A phenylalanine sits on a loop of our target, with side chains from two of the binder's helices gathered around it. The target is a DUF779 domain-containing protein from Actinomycetes, possibly just one domain of it, and the design is a 65-residue minibinder.

Here is the target: MEPTVEGEDFSRVAFTRAALTQIQRLIDRNGPLMFHQSGGCCDGSSPMCFPAGDFLTGDADVRMGHVEVPLPDGSTSPLDFWMSREQFAYWRHTHLTIDLVDGRGGGFSLESPDGKRFLTRSRMLED

And here is the starting binder: MFDKKLFKLFIKLAKERLEEGKISKRQYELGEEMYDYYSKEADKATEEEFKSDYYFLYDISIGRQ

Here is the predicted structure of the unmutated complex.
């Protein structure tokens, strides 16, 4: 994803192919999407996926990245990944890769009814 | 794990954030859905699902004062 944190020119967030495929599916059904991560301390934490605008962002949030998601018709859909300011302080030195795994289907994120779960795979940003 | 009293406090504070325009109606409604779910079916959630929902509730309440 393109960097969106002030003063930074490096990417903080990426998607696996599996995650991107699910994102395209969800856009087809719901229109533009957004992600927000409010918590987590380890690999396997879950960001939540919403229709764009359903999670109201403000001064308590940091935009971690932006991408224009390519669609089958040749157009694009904007996607922002947000993190709470408190969470960003915790993850400041990490790169996040958003992956897709099988889930229970009972969660509150937009992918849950498909039996899927987005999750974070983290790596330290090393010298 | 599930603390009904704590989650009820989160909902009360989230309602104040909604009235202040700091969260959307959809965020508040989702918080209420989580409270109702955990009041009835807390045993069925994994630890990771509970943590994600806990942090969401914290964020829309305490985290946005």
């Amino acid at each position: 994803m393109e960097p969106t944190v002030e003063g930074e020119d490096f990417s903080r967030v990426a998607f696996t192919r599996a995650a991107l495929t699910q994102i395209q599916r969800l856009i087809d059904r719901n229109g533009p999407l957004m992600f927000h991560q409010s918590g987590g301390c380890c690999d396997g934490s879950s960001p939540m996926c919403f229709p764009a605008g359903d999670f109201l962002t403000g001064d308590a949030d940091v935009r971690m990245g932006h991408v224009e998601v390519p669609l089958p018709d040749g157009s694009t859909s904007p996607l922002d990944f947000w993190m709470s300011r408190e969470q960003f302080a915790y993850w400041r030195h990490t790169h996040l890769t958003i992956d897709l795994v099988d889930g229970r289907g009972g969660g509150f994120s937009l992918e849950s009814p498909d039996g899927k779960r987005f999750l974070t795979r983290s790596r330290m940003l090393e010298d | 794990m599930f603390d009904k009293k704590l989650f009820k406090l989160f909902i009360k504070l989230a309602k104040e954030r909604l009235e202040e325009g700091k969260i959307s109606k959809r965020q508040y409604e989702l918080g209420e859905e989580m409270y109702d779910y955990y009041s009835k079916e807390a045993d069925k959630a994994t630890e990771e699902e509970f943590k994600s929902d806990y942090y969401f509730l914290y964020d829309i309440s305490i985290g946005r004062q």

Every structure and binding outcome here comes from computer prediction, and none is measured.

At the outset, the binder's second and third helices cover that phenylalanine, the target's Phe108, along with its Met48, Phe50 and Phe55. Each step mutates the binder and is compared with the baseline, the best design so far.

## Step 1: Two tyrosines and an arginine

We begin with tyrosine 37 to phenylalanine, tyrosine 55 to glycine and arginine 64 to valine. On the target, Tyr37 hydrogen-bonds to Arg104 and touches Phe108, Tyr55 covers Ser38 and Gly39, and Arg64 meets Phe55 and forms a salt bridge with Asp61.

With these in place, predicted binding falls sharply, and no reliable pose emerges. Perhaps too many contacts go at once.

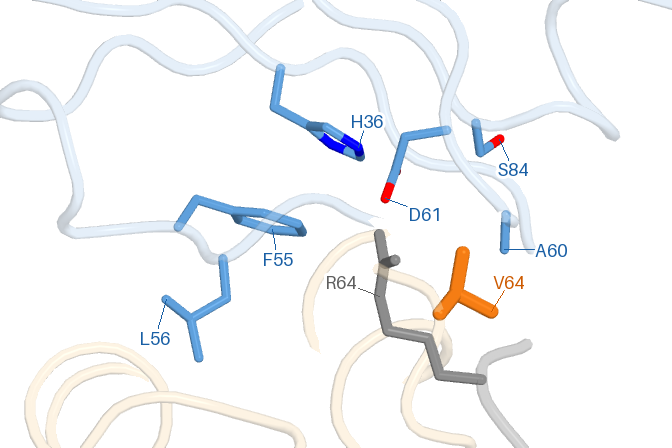
Arginine 64 to valine near the target's Phe55 and Asp61, with the old side chain gray, the new one orange and target residues blue. Only one of the repeated predictions is pictured each time, with dashes for its possible hydrogen bonds; some don't hold up in repeat predictions, and the text doesn't count them.

## Step 2: Positions 24 and 59

Next come serine 24 to asparagine and aspartate 59 to histidine. Ser24 hydrogen-bonds to the target's Asp54 backbone, while Asp59 bonds to its Ser38 and lies near its Asp61.

It would seem that the pair leaves predicted affinity higher, so this becomes the baseline. Asn24 bonds to the target's Gly53 backbone and touches its Leu56. His59 nestles among the target's His36, Ser38, Phe55, Ala60 and Ser84, and hydrogen-bonds to Asp61. Trading repulsion between two acids for a hydrogen bond plausibly helps, though neither mutation is tested alone.

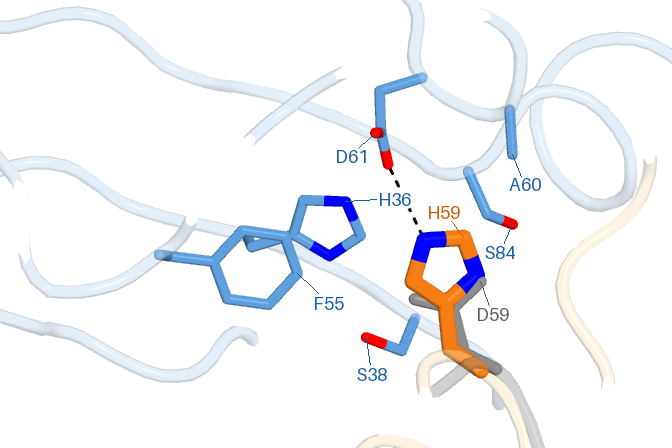
Aspartate 59 to histidine among the target's His36, Ser38, Phe55 and Asp61.

## Step 3: An acid to an amide

Now take aspartate 53 to asparagine. Asp53 rests against the target's Gly107 and Phe108, hydrogen-bonding to the latter's backbone.

The variant's modelled grip is looser than before, and we keep the aspartate. Asn53 still touches the target's Phe108 but bonds to its Gly106 backbone, while other binder contacts with its Arg104 and Gly106 disappear. The negative charge may help position this arginine-bearing target loop.

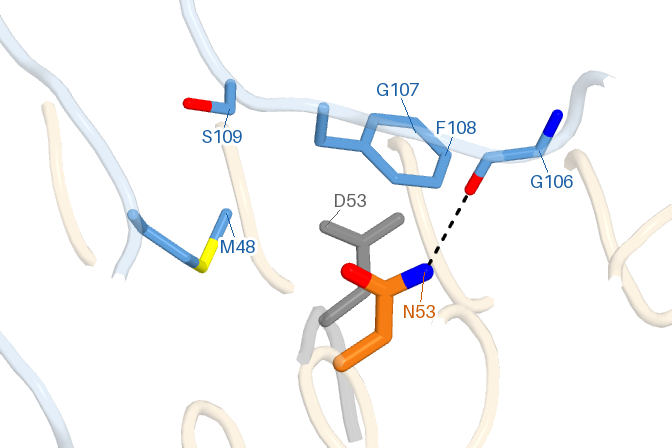
Aspartate 53 to asparagine beside the target's Gly106, Gly107 and Phe108.

## Step 4: Positions 30, 53 and 55

Here we combine leucine 30 to tryptophan, aspartate 53 to glutamine and tyrosine 55 to asparagine. On the target, Leu30 touches Phe50 and Phe108, Asp53 holds Gly107 and Phe108, and Tyr55 lies along Ser38 to Gly40.

Computed against the baseline, the outcome is negative for binding. Trp30 keeps the target's Phe50 but exchanges Phe108 for Asp54, Gln53 only grazes its target loop, and Asn55 loses the target's Gly40. A weaker hold around Phe108 could be the cost.

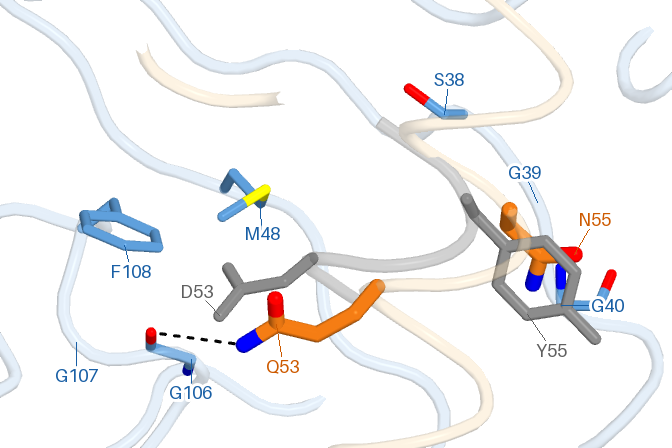
Aspartate 53 to glutamine and tyrosine 55 to asparagine, with the target's Ser38 to Gly40 and Phe108.

## Step 5: A ring at position 33

What about glutamate 33 to tryptophan? The glutamate leans on the target's Phe108.

With tryptophan in place, predicted binding stays about level, and the baseline stands. Trp33 touches that same residue, so the large ring apparently finds nothing extra to hold.

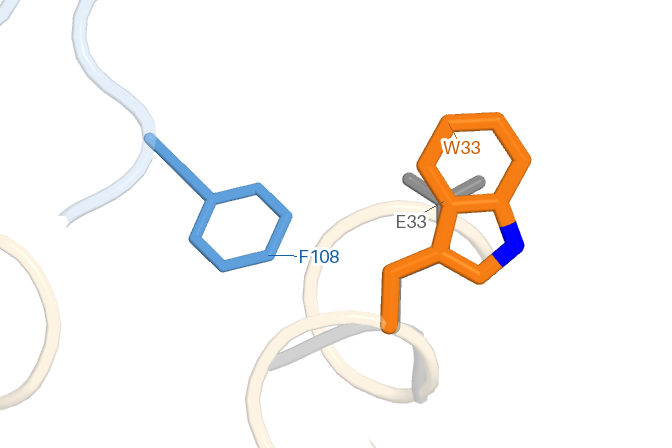
Glutamate 33 to tryptophan beside the target's Phe108.

## Step 6: Positions 23, 27 and 59

This step makes isoleucine 23 to glycine, glutamine 27 to phenylalanine and histidine 59 to threonine. Ile23 brushes the target's Leu56. Gln27 lies against the target's Phe55 and Leu56, bonding to the Leu56 backbone, and His59 occupies the niche by its Asp61.

These appear to leave predicted affinity far lower, with no dependable pose. Phenylalanine cannot supply glutamine's hydrogen bond and threonine lacks histidine's reach, so either could contribute, as could the flexible glycine.

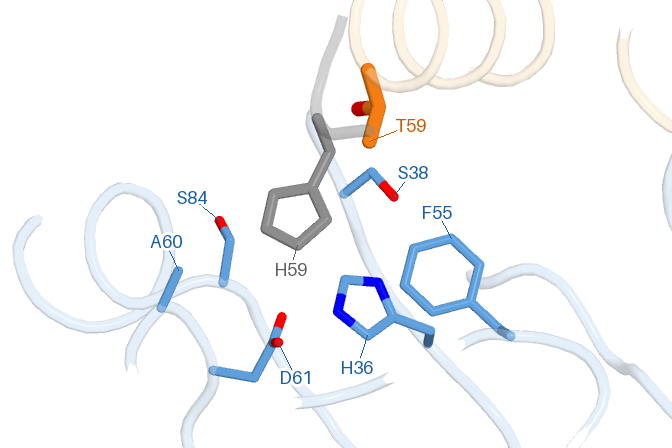
Histidine 59 to threonine among the target's His36, Ser38, Phe55 and Asp61.

## Step 7: A loop glycine

Consider glycine 21 to tyrosine. This loop residue only skims the target's Leu56.

The variant's computed grip is far looser, and its placement is uncertain. So faint a contact doesn't explain that. Glycine allows backbone angles that other residues resist, and the binder's turn may depend on them.

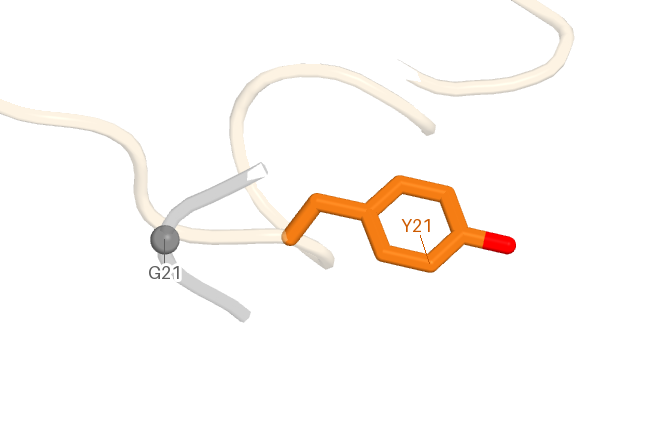
Glycine 21 to tyrosine, with the variant laid onto the earlier design's pose and no target residue close enough to draw.

## Step 8: Position 26

Next is arginine 26 to tyrosine. Arg26, on the second helix, forms a salt bridge with the target's Asp54.

Against the baseline, the computed outcome is about flat, and arginine stays. Tyr26 still rests on Asp54, while the binder's Met34 gains the target's Met48. The salt bridge therefore looks replaceable.

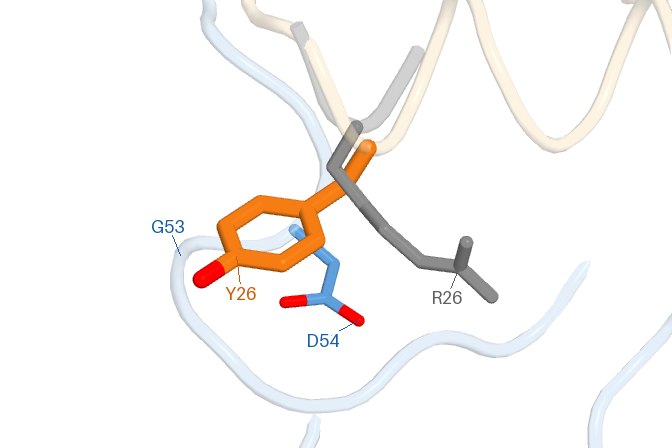
Arginine 26 to tyrosine beside the target's Gly53 and Asp54.

## Step 9: Positions 22, 52 and 63

Now we have lysine 22 to arginine, serine 52 to threonine and glycine 63 to aspartate. Lys22 grazes the target's Leu56, Ser52 bonds to its Ser46 backbone and touches its Met48, and Gly63 has no lasting contact.

With these in place, predicted binding rises, and all three carry forward. Their own contacts are unchanged. Elsewhere, the binder's Met34 gains the target's Met48 and the binder's Glu49 forms a salt bridge with the target's Arg104, while some binder loop contacts lapse. A subtle reseating may be responsible, but we cannot credit any one mutation.

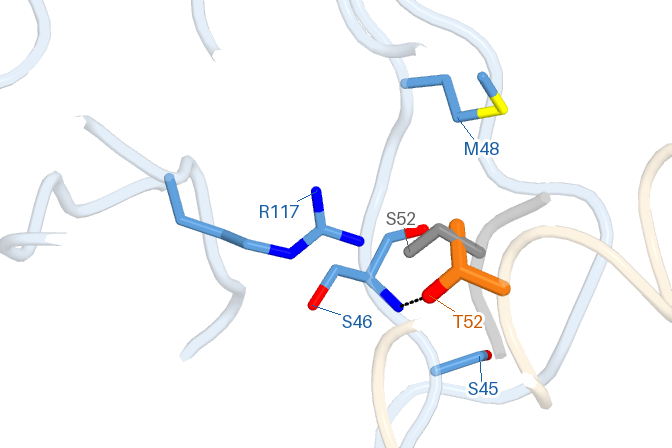
Serine 52 to threonine near the target's Ser46 and Met48.

## Step 10: Position 64 alone

Here is arginine 64 to valine by itself. In this baseline, Arg64 forms a salt bridge with the target's Glu86.

It would seem that valine leaves predicted affinity higher, and we keep it. Val64 just brushes the target's Ala60, and the binder's Asp63 now sits near the like-charged Glu86. These contacts don't account for the gain.

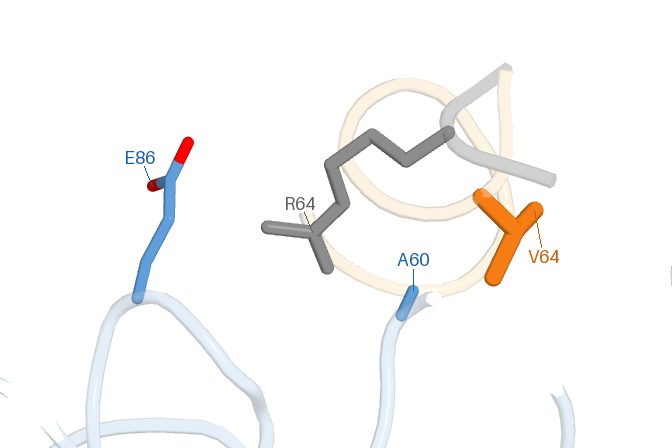
Arginine 64 to valine near the target's Ala60 and Glu86.

## Step 11: Position 53 in a new setting

We return to aspartate 53 to asparagine, with Asp53 now simply resting on the target's Phe108.

The variant's predicted grip is far looser than before. Asn53 has no stable target contact, and the binder's Glu49 stops packing against the target's Arg104. Since aspartate and asparagine are nearly the same size, the acidic group itself probably matters.

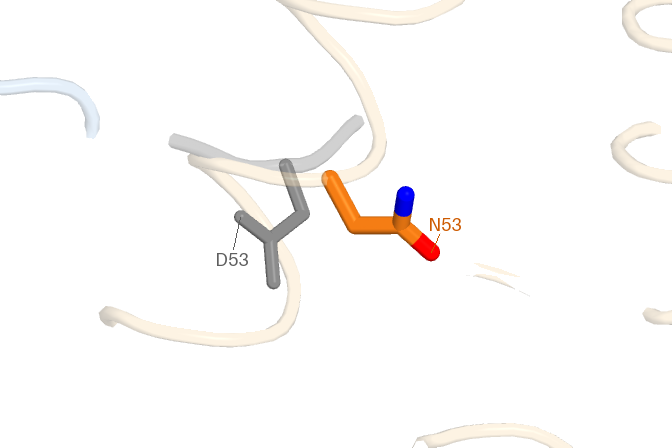
Aspartate 53 to asparagine, with the old binder laid onto the new pose and no target residue close enough to draw.

## Step 12: Two reversions

Two starting residues return through arginine 22 to lysine and asparagine 24 to serine. Arg22 skims the target's Leu56, while Asn24 touches that leucine and bonds to the target's Gly53 backbone.

Computed against the baseline, the result is strongly negative for binding. Lys22 keeps the faint contact, while Ser24 leaves Leu56 and bonds to the target's Asp54 backbone. The binder's loop may sit less snugly, but these small shifts hardly explain so large a drop.

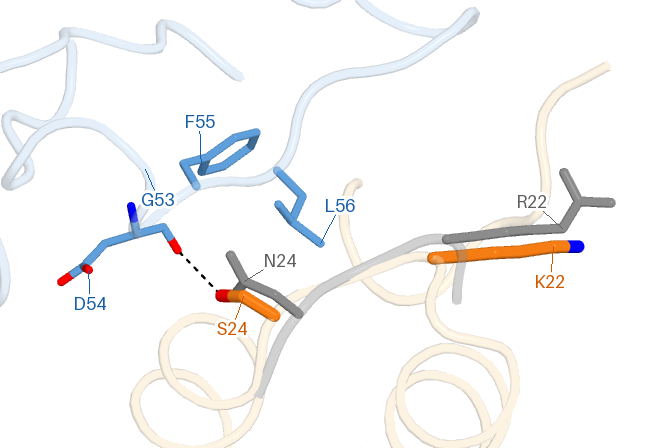
Asparagine 24 to serine and arginine 22 to lysine along the target's Gly53 to Leu56.

## Step 13: Positions 53 and 55

Now pair aspartate 53 to asparagine with tyrosine 55 to glycine. Asp53 touches the target's Phe108, and Tyr55 covers its Ser38 and Gly39.

With both in place, modelled binding falls steeply. Asn53 keeps Phe108 and bonds to the target's Gly106 backbone, but Gly55 scarcely reaches its partners. The target's Arg104 also loses its bonds to the binder's Tyr37 and Glu49. Glycine may weaken the helix, although Asn53 alone already gives a large predicted loss.

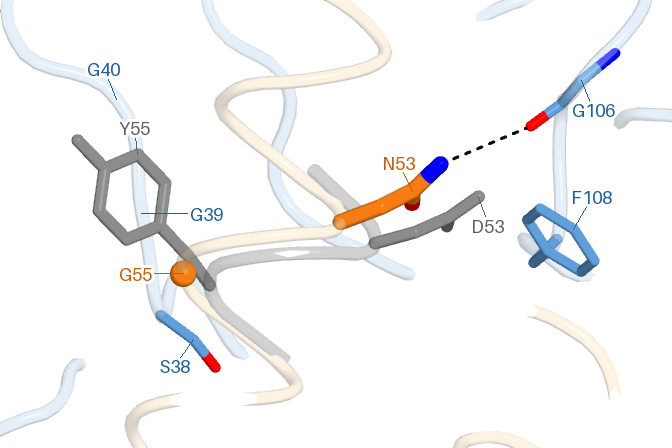
Tyrosine 55 to glycine and aspartate 53 to asparagine, with the target's Ser38, Gly39, Gly106 and Phe108.

## Step 14: Adding position 4

We repeat aspartate 53 to asparagine and tyrosine 55 to glycine, facing the same two target loops, and add lysine 4 to glutamate. Lys4, on the first helix, has no regular target contact.

The trio appears to leave predicted affinity lower than the baseline. Asn53 and Gly55 sit much as in the previous step, and the target's Arg104 loses hydrogen bonds to the binder's Tyr37 and Lys44. Glu4 seems to soften the loss, though it makes no contact that would tell us why.

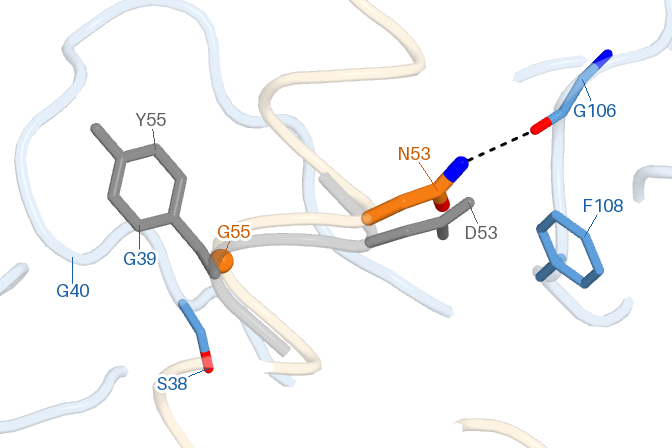
Tyrosine 55 to glycine and aspartate 53 to asparagine near the target's Ser38 to Gly40, Gly106 and Phe108.

## Step 15: Positions 24, 35 and 37

Next come asparagine 24 to serine, tyrosine 35 to leucine and tyrosine 37 to phenylalanine. Asn24 contacts the target's Gly53 and Leu56, Tyr35 has no steady partner, and Tyr37 bonds to the target's Arg104 and touches its Phe108.

This variant's predicted grip is tighter, making it the baseline. Ser24 bonds to the target's Asp54 backbone, Leu35 stays off the interface, and Phe37 keeps Phe108 without the hydrogen bond. The binder's Arg26 loses its salt bridge. The ring seems sufficient at position 37, but the contacts leave the gain unexplained. Notice that Ser24 also belongs to step 12, so accompanying mutations matter.

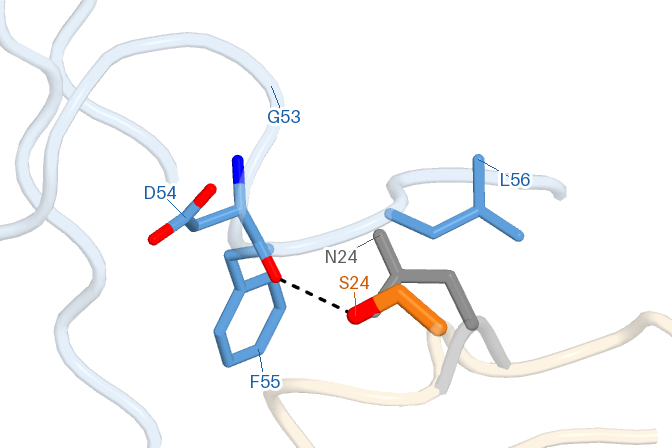
Asparagine 24 to serine beside the target's Gly53, Asp54 and Leu56.

## Step 16: Positions 33, 34 and 63

Take glutamate 33 to tryptophan, methionine 34 to leucine and aspartate 63 to tryptophan. Glu33 and Met34 touch the target's Phe108, Met34 also reaches its Met48, and Asp63 lies near its Glu86.

The computed outcome is strongly negative for binding, with no trustworthy pose. Trp33 alone is neutral in an earlier baseline, so suspicion leans toward branched leucine replacing flexible methionine, or the bulk at position 63.

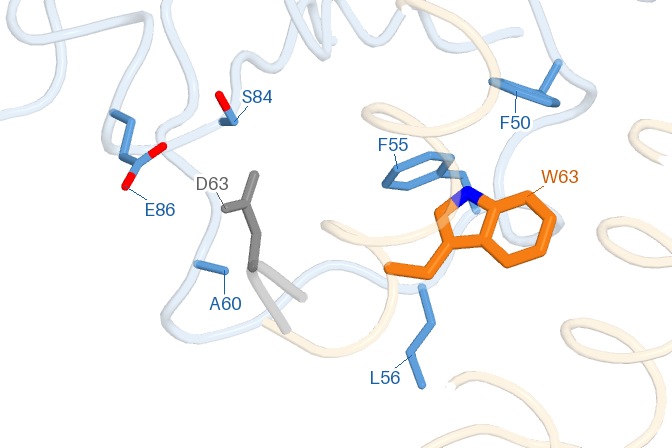
Aspartate 63 to tryptophan, with the variant laid onto the earlier design's pose near the target's Phe55, Ala60 and Glu86.

## Step 17: Positions 30, 45 and 49

Here are leucine 30 to glutamate, alanine 45 to glycine and glutamate 49 to histidine. Leu30 touches the target's Phe50 and Phe108. Ala45 brushes its Arg104, with which Glu49 forms a salt bridge.

With these in place, predicted binding plunges, and the binder finds no convincing position. Pushing a charge against two aromatic rings and removing arginine's acidic partner are both plausible causes.

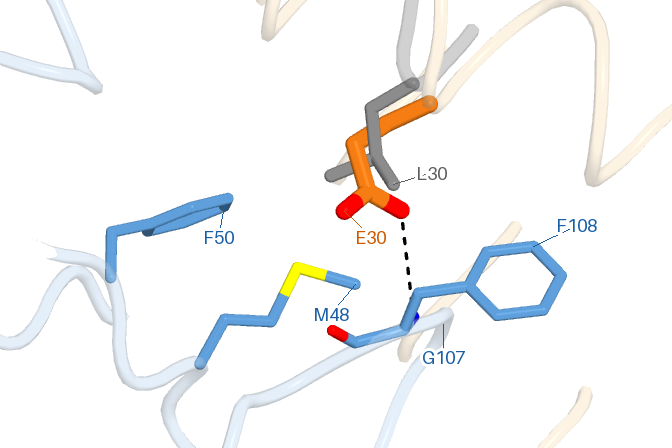
Leucine 30 to glutamate near the target's Met48, Phe50 and Phe108.

## Step 18: Along the third helix

Now come threonine 52 to histidine, phenylalanine 56 to isoleucine and histidine 59 to serine. On the target, Thr52 touches Met48, Phe56 spans Met48, Phe50 and Phe55, and His59 bonds to Asp61.

The variant's expected grip is far looser, and no pose can be trusted. Smaller side chains at 56 and 59 probably leave gaps, while histidine may crowd position 52.

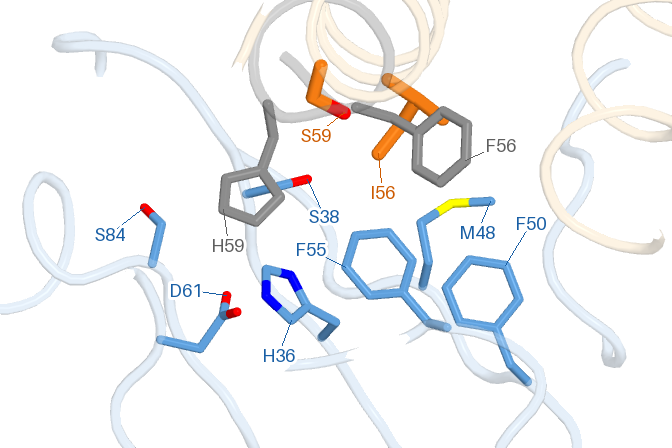
Histidine 59 to serine and phenylalanine 56 to isoleucine, with the target's Met48, Phe50, Phe55 and Asp61.

## Step 19: Positions 23, 27 and 46

Consider isoleucine 23 to leucine, glutamine 27 to isoleucine and threonine 46 to tryptophan. Ile23 and Thr46 graze the target's Leu56 and Arg104 respectively, while Gln27 touches its Phe55 and bonds to its Leu56 backbone.

It would seem that these leave predicted affinity far lower, without a settled pose. As in step 6, losing glutamine's hydrogen bond is a reasonable suspect, though it is never isolated.

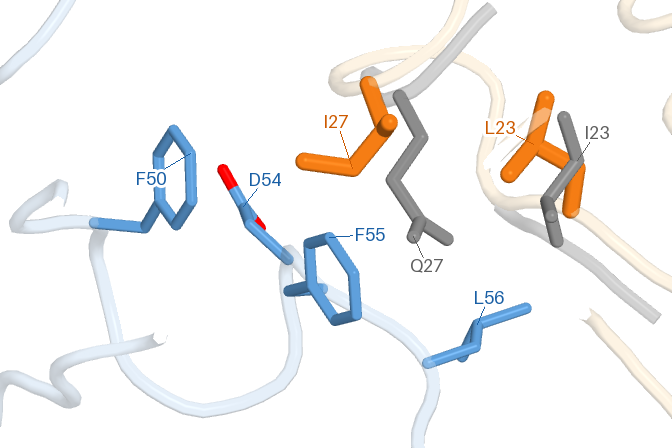
Glutamine 27 to isoleucine and isoleucine 23 to leucine near the target's Phe55 and Leu56.

## What this target wants

The best design comes from step 15, with far better predicted binding than the start and a confidently modelled interface. It carries Arg22, Leu35, Phe37, Thr52, His59, Asp63 and Val64, with position 24 back at serine.

Here is its sequence: MFDKKLFKLFIKLAKERLEEGRISKRQYELGEEMLDFYSKEADKATEEEFKTDYYFLYHISIDVQ

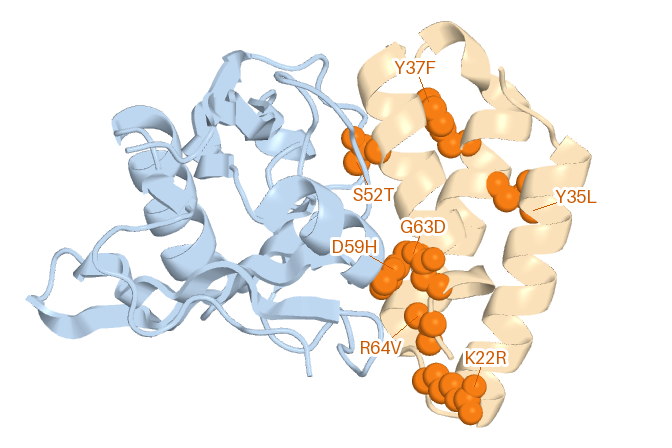
The final complex, with the target pale blue, the binder pale orange and side chains that differ from the start as orange spheres.

The predictions favor a hydrophobic binder face, made of Leu30, Met34, Phe37 and Phe56, over the target's Met48, Phe50, Phe55 and Phe108. Around it, they favor well-placed polar groups: Gln27 for the target's Leu56 backbone, Glu49 for its Arg104, His59 for its Asp61 and Tyr55 along its Ser38 loop. Those preferences rest on contacts and grouped mutations, so each is tentative.

Single mutations give firmer guidance: keep aspartate at 53 and glycine at 21, and prefer valine to arginine at 64. Positions 26 and 33 accept an aromatic ring without predicted benefit. Finally, the predictions argue against a neutral amide at 53 and, less directly, against a charge at 30, a nonpolar residue at 27, or smaller side chains at 55, 56 and 59.